Mutations in a minibinder against a LysR-type protein

The target was an HTH lysR-type domain-containing protein from Gammaproteobacteria.

Target sequence: MANWEGVSEFVAVAETNSFTGAANKLKTSVAQISRRVSALEERLAVKLLHRTTRKVSLTEAGQLYYQQCKNLVEGLELAELAVTQMQAEPKGLLKVTAPVTYGEMNLAPLLHQFIEKYPQVNLDLNLTNQKLDLIEQGVDVAIRLGRLQDSSLIAKRLSSRQLYVCASPAYLDRSGEPHTLSELSHHQCLVGTADYWHFKEQKREKSLRVSGRIKCNSGFALVDAAKRGLGLVQLPDYYVQEALDNGELVEVLTDYRDDREGIWALYPQNRNLSPKVRLLIDFLAENMN

Starting binder: GRDLTTPEFWLLLADYDGSDFEAFKREMLAVIKNNVKDPEQRRKLMEELRKFGEHVKNRDDEF

Predicted starting complex, target first:
């Protein structure tokens, strides 16, 4: 059975960069923090902190030990919350990451409704198209689109999105409408951040590389290019729905439309124990299309 | 015959069914060997196969 004495004190010193900060956080004296960390160092026969500086610093061993222990202390705290707050109102900081455009247009309004419902929850929403390490960054929930890689994270499918291939009527009048995937080699396919377009043919998923005169990492910029007749785009529904509704763009290759990519919530296994995370996942599952 | 074109090869890659990628990769290498004589075109298609392998492994969340 592991001996936990001094572990929480060491983690608190590392996180606050001071014995005084750790003492305040753990509601005890600086002397007790110092004594418990020293006892820990003696038990391990390793120095974890530099003792001679006014500013606390970690040794090389201290940095390694901190990285391992931070997650263990957090896990214990979550287990205790699960037992003591089974019916308690969720509270605290909820850290969420999501893709930029989907996050802004679809996710953020739902998250704002959630924190209206649970006023003791604070939100830290990071909208980025980078795939962050959730454990390293301390993220509670990531929203991801499309197809997931294997991982140790829990993945829950919340909804789906559709990918539409679109062009302006003027482009189609000049260049013809494609009716098969092989015809795309004769068209200007305006490339996004991925070089591959996704299709479903005869119940099979297909990823086809395409090319054209534009590559751009902004879906709305590609919509503008498509409206100007510069080529075809393949984009998620939330980029093109307005242009489709008003006739500025027309969908093509409709028989090949993708089998609805997923919209997923990803979170570490231990986050299931947190009421704020569990209730958020349930809320999103109930309110996403 | 004439060499396999890059767009034709892209269509062949699109037929990957999501299973045993190593077997599919070997099949595609054989297709390049048997259907492309130009060394530069071979190198280009080998690179396309490599990029496709990365795409299948690390498919992005966006468009």

All structures and effects on binding below were model predictions, not measurements.

1. W10->R altered the binder's first helix, where the tryptophan lay against target R209. Next to the starting design, the variant was predicted to bind better, and it became the running best. The arginine still packed on R209 and added a hydrogen bond to target S211, which probably outweighed the pairing of like charges.

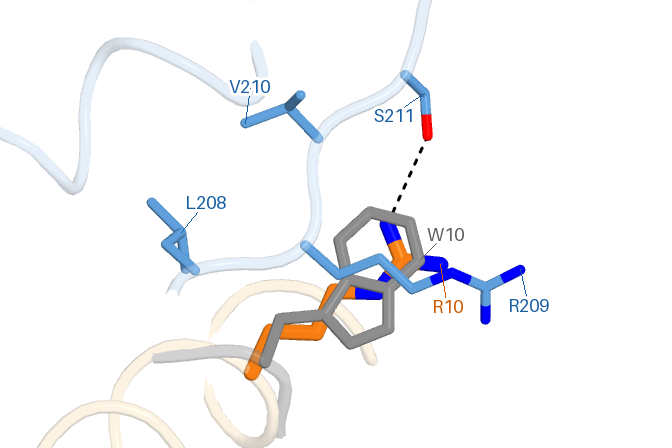
W10->R beside target R209 and S211, with the old side chain gray, the new one orange and target residues blue. Here and below, any dashes link polar atoms that lie close in one sampled model; the discussion ignores those that don't recur across predictions.

2. Y16->K/K51->D/H55->L replaced a loop tyrosine that grazed target E205 and two third-helix residues resting on target R209 and Y196, respectively. Scored against the target, this variant showed a large loss in predicted affinity and was dropped. No reliable pose emerged, leaving the cause unclear.

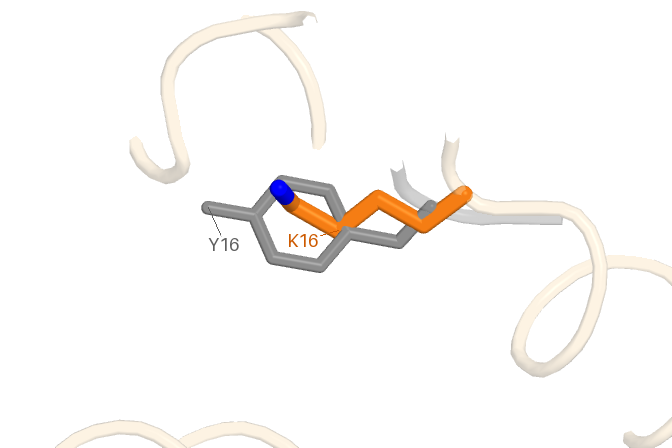
Y16->K laid onto the earlier pose, with no target residue near enough to draw.

3. L11->I/F63->P changed a leucine packed on target L181, S182 and L208, and the terminal phenylalanine, then against target L235. The pair tended to worsen modelled binding and was discarded. Isoleucine kept the leucine's partners, proline lay on target Y239, and binder R10 and E62 each lost a hydrogen bond. Proline's rigidity may have distorted the tail, though neither mutation was tested alone.

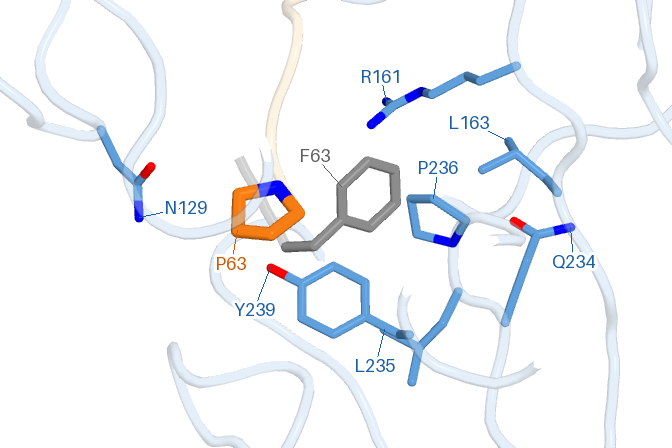
F63->P near target L235, P236 and Y239.

4. E62->H replaced a tail glutamate that packed on and hydrogen-bonded to target T193. Our calculations indicated that it favored complex formation, and it was kept. Histidine preserved those contacts and reached target N129, while the backbone of binder F63 gained hydrogen bonds to target R161 and Y238. An uncharged polar group apparently seated the tail better.

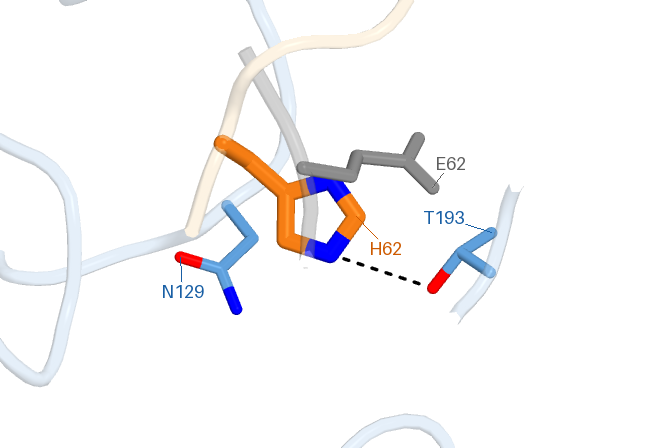
E62->H beside target N129 and T193.

5. L11->V/K51->G shortened the binder leucine on target L181, S182 and L208 and removed the lysine side chain lying along target R209. Against the running best, the variant was predicted to bind far worse and was set aside. Valine reached only S182, glycine merely brushed target Y196, and binder R10 lost its bond to target S211. Reduced packing, perhaps with a glycine-weakened helix, was the likely cause.

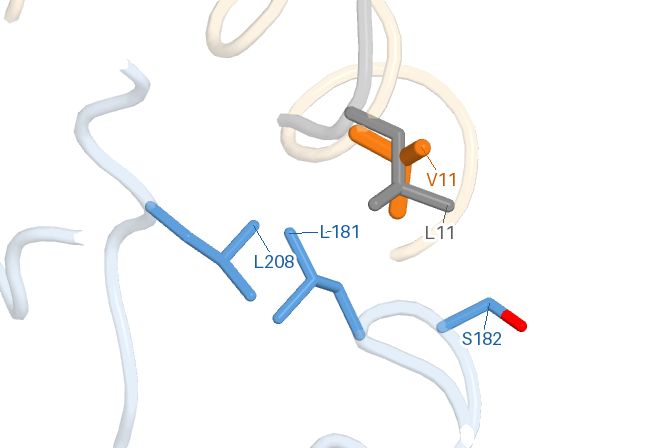
L11->V facing target L181, S182 and L208.

6. L11->P/N58->R/D61->E changed the same leucine, a loop asparagine skimming target Q149, and an aspartate that packed on target G146 and hydrogen-bonded to the backbone of target R147. Computed affinity fell steeply, and the variant was dropped. The model could not place it with confidence. Proline may have disrupted the first helix, but its effect was not isolated.

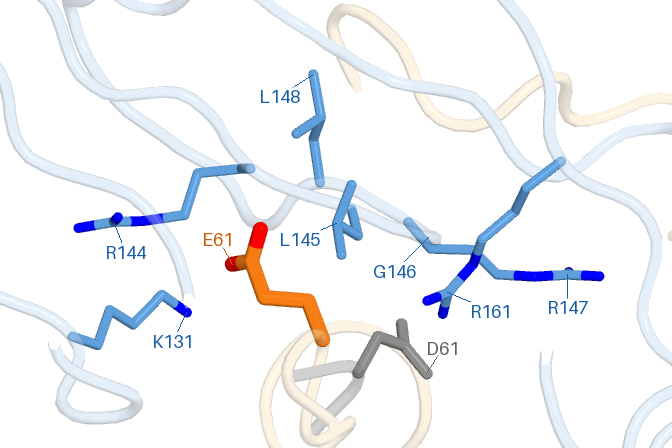
D61->E near target G146, R147 and R161.

7. Consider K51->F/R59->Y/F63->H. The lysine lay on target R209, the arginine formed a salt bridge with target E261, and the phenylalanine nestled among target G192, N217, G219, L222, L235 and P236. Modelled binding worsened greatly, and none was kept. The pose shifted: F51 stayed on R209 and Y59 hydrogen-bonded to target R147, but H63 found no stable partner. Losing both the salt bridge and the terminal packing plausibly explained the decline.

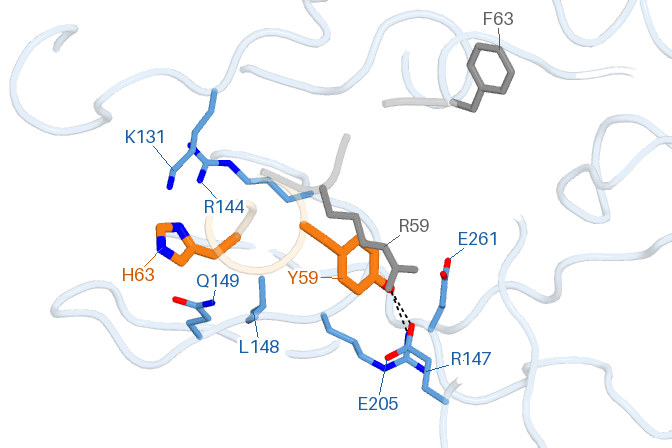
F63->H and R59->Y near target R144, R147 and E261, with the old binder laid onto the new pose.

8. E48->A/D61->S removed two binder carboxylates, one on the third helix paired with target R209, the other bonded to the target's R147 backbone. Our calculations indicated that this strongly disfavored complex formation, so the running best stood. No dependable pose was found, and either lost interaction could have been responsible.

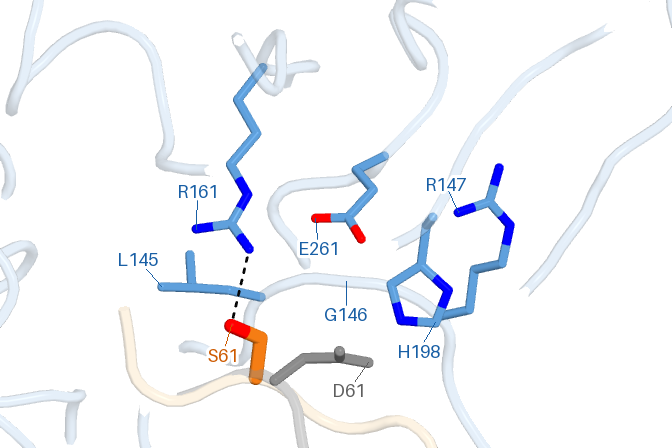
D61->S near target G146, R147 and E261.

9. D61->E/F63->T lengthened the aspartate on target G146 and R147 and shrank the phenylalanine in the target pocket lined by L222 and L235. Next to the running best, the variant was expected to bind worse and was discarded. Both new residues made only glancing contacts, and binder R59 lost its salt bridge to target E261. The tail seemed to depend on side-chain fit, since position 61 had kept its charge.

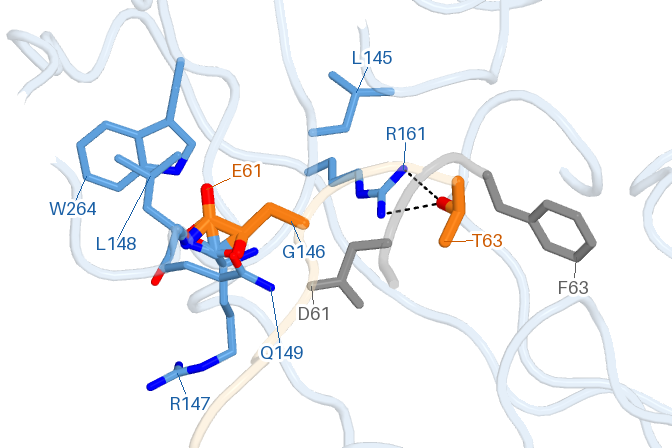
F63->T and D61->E near target L145, G146, R147 and R161.

10. H55->F/F63->V replaced a third-helix histidine, packed on target Y196 and hydrogen-bonded to target S207, along with the pocket-filling phenylalanine. The variant registered a loss in predicted affinity and was not retained. F55 packed on target Y196, H198 and S207 without the hydrogen bond, while V63 made no lasting contact. Valine was probably too short for the pocket, though either mutation could have contributed.

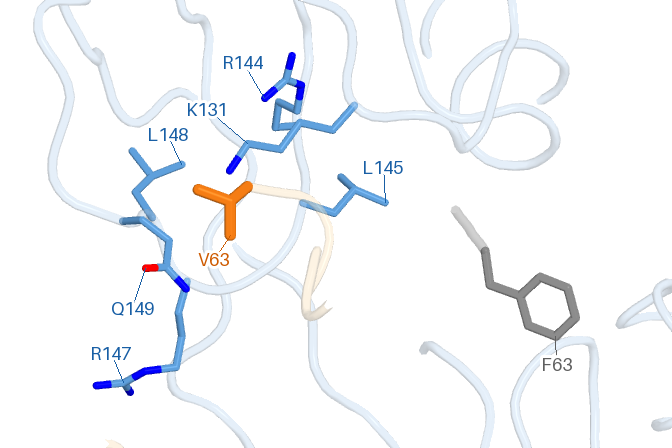
F63->V near target K131, R144 and R147, with the old binder laid onto the new pose.

11. A14->G/E48->F changed a first-helix alanine in light contact with target E205, K206 and S207, and the glutamate paired with target R209. Together they sharply worsened modelled binding and were dropped. Without a trustworthy pose, a loosened helix and a missing salt bridge remained only possible explanations.

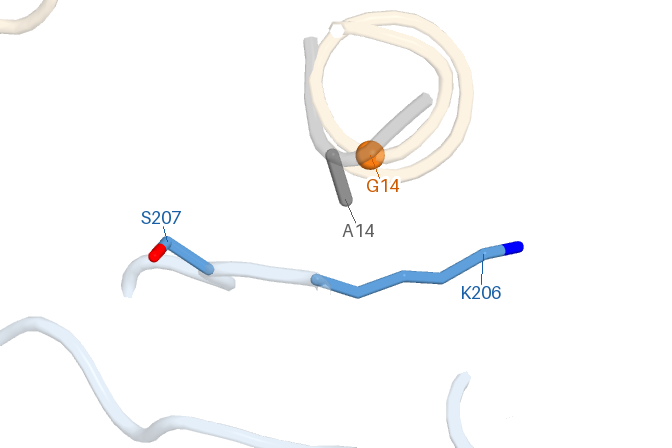
A14->G laid onto the earlier pose, beside target K206 and S207.

12. F52->W/H62->Q replaced a third-helix phenylalanine resting on target Y196 and the histidine touching target N129 and T193. Our calculations indicated that the pair favored complex formation, and both were carried forward. W52 kept only a backbone hydrogen bond to Y196. Q62 packed on target P99, N129, K131, R144 and L145 and hydrogen-bonded to the L145 backbone. That broader fit suggested a reason, although the two mutations were not separated.

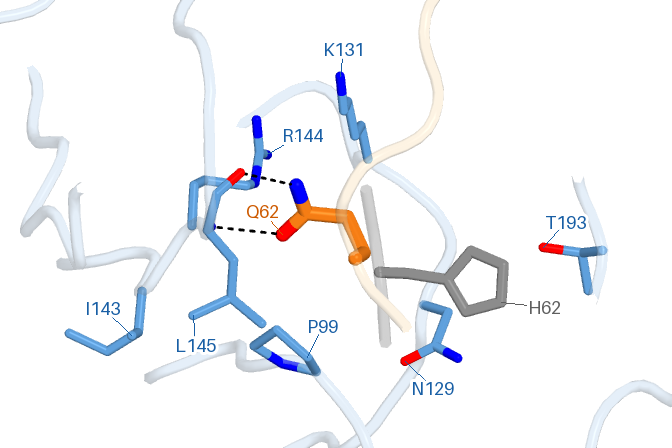
H62->Q among target P99, N129, K131, R144 and L145.

13. Q62->E exchanged the binder amide bonded to the target's L145 backbone for a carboxylate of similar size. Compared with the running best, the variant was predicted to bind far worse, and glutamine stayed. Glutamate only brushed target N129 and R161, and binder F63 lost its backbone bonds to target R161 and Y238. Despite basic neighbors, the site apparently preferred a hydrogen-bond donor, which glutamine and histidine could supply and glutamate could not.

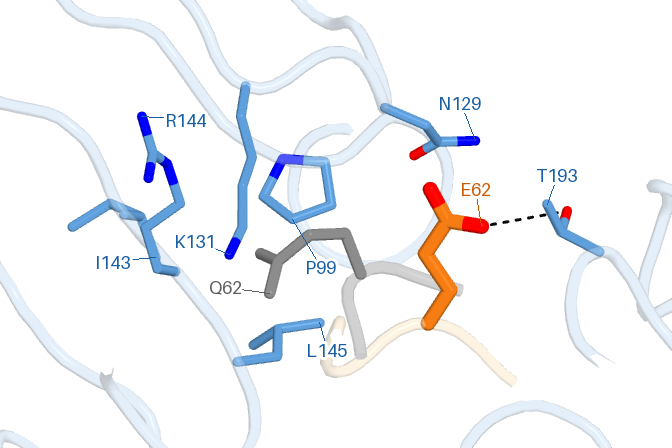
Q62->E near target N129, K131, R144 and L145.

14. R59->W replaced the loop arginine that packed on target R147 and H198 and paired with target E261. Computed affinity dropped markedly, so arginine was retained. Tryptophan kept the packing and hydrogen-bonded to H198, but the salt bridge and a backbone bond to target K131 vanished, and binder D61 and Q62 lost contacts. As with tyrosine earlier, an aromatic ring seemed a poor substitute for the positive charge.

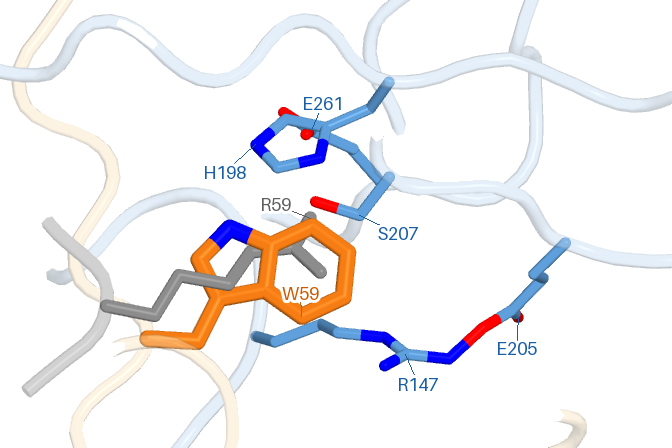
R59->W beside target R147, H198 and E261.

15. Consider T6->V/K33->E/F63->M, which changed first- and second-helix residues with no consistent target contact, plus the phenylalanine in the pocket. Modelled binding improved, and all three were kept. V6 and E33 remained free of stable contacts. M63 preserved the backbone bonds to target R161 and Y238 and packed on target G192, T193, N217 and S218, though no longer on L222 or L235. Its flexibility may have suited the site, but the contacts did not clearly explain the gain or apportion credit.

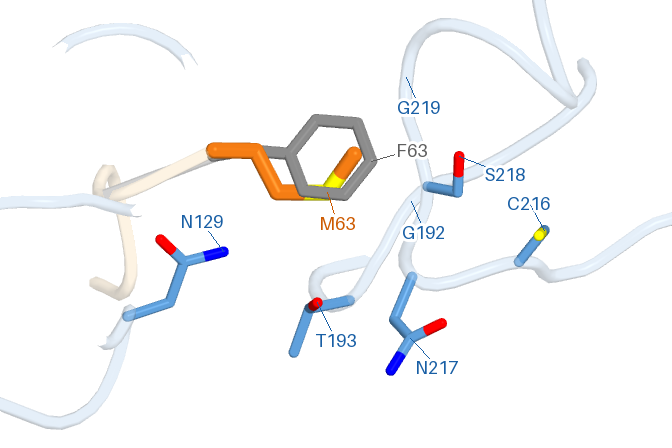
F63->M among target G192, T193, N217 and S218.

The best design carried T6->V/W10->R/K33->E/F52->W/E62->Q/F63->M and was predicted to bind far better than the start, with a confidently modelled interface.

Final binder: GRDLTVPEFRLLLADYDGSDFEAFKREMLAVIENNVKDPEQRRKLMEELRKWGEHVKNRDDQM

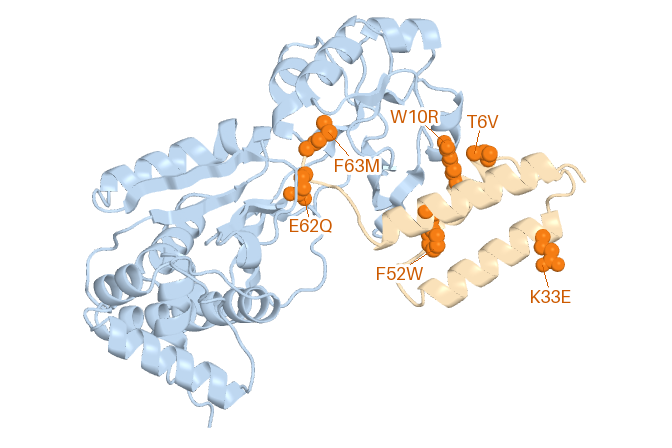
The final complex, with the target pale blue, the binder pale orange and mutated side chains as orange spheres.

On the binder's helices, the predictions favored R10 reaching target S211, L11 on target L181, S182 and L208, acidic E48 opposite target R209, and H55 against target Y196 and S207. In the tail, they favored positive R59 for target E261, the short D61 at the target's R147 backbone, a neutral donor such as Q62 near target L145, and a large hydrophobic residue, methionine or phenylalanine, at 63 beside target G192 and N217.

They disfavored glutamate at binder position 62 and tryptophan at 59. Glycine or proline in the helices, loss of E48, and small or polar residues at 63 also fared poorly. Those cautions, like the preferences at 11, 48, 55, 61 and 63, rested on variants with several mutations and were less certain.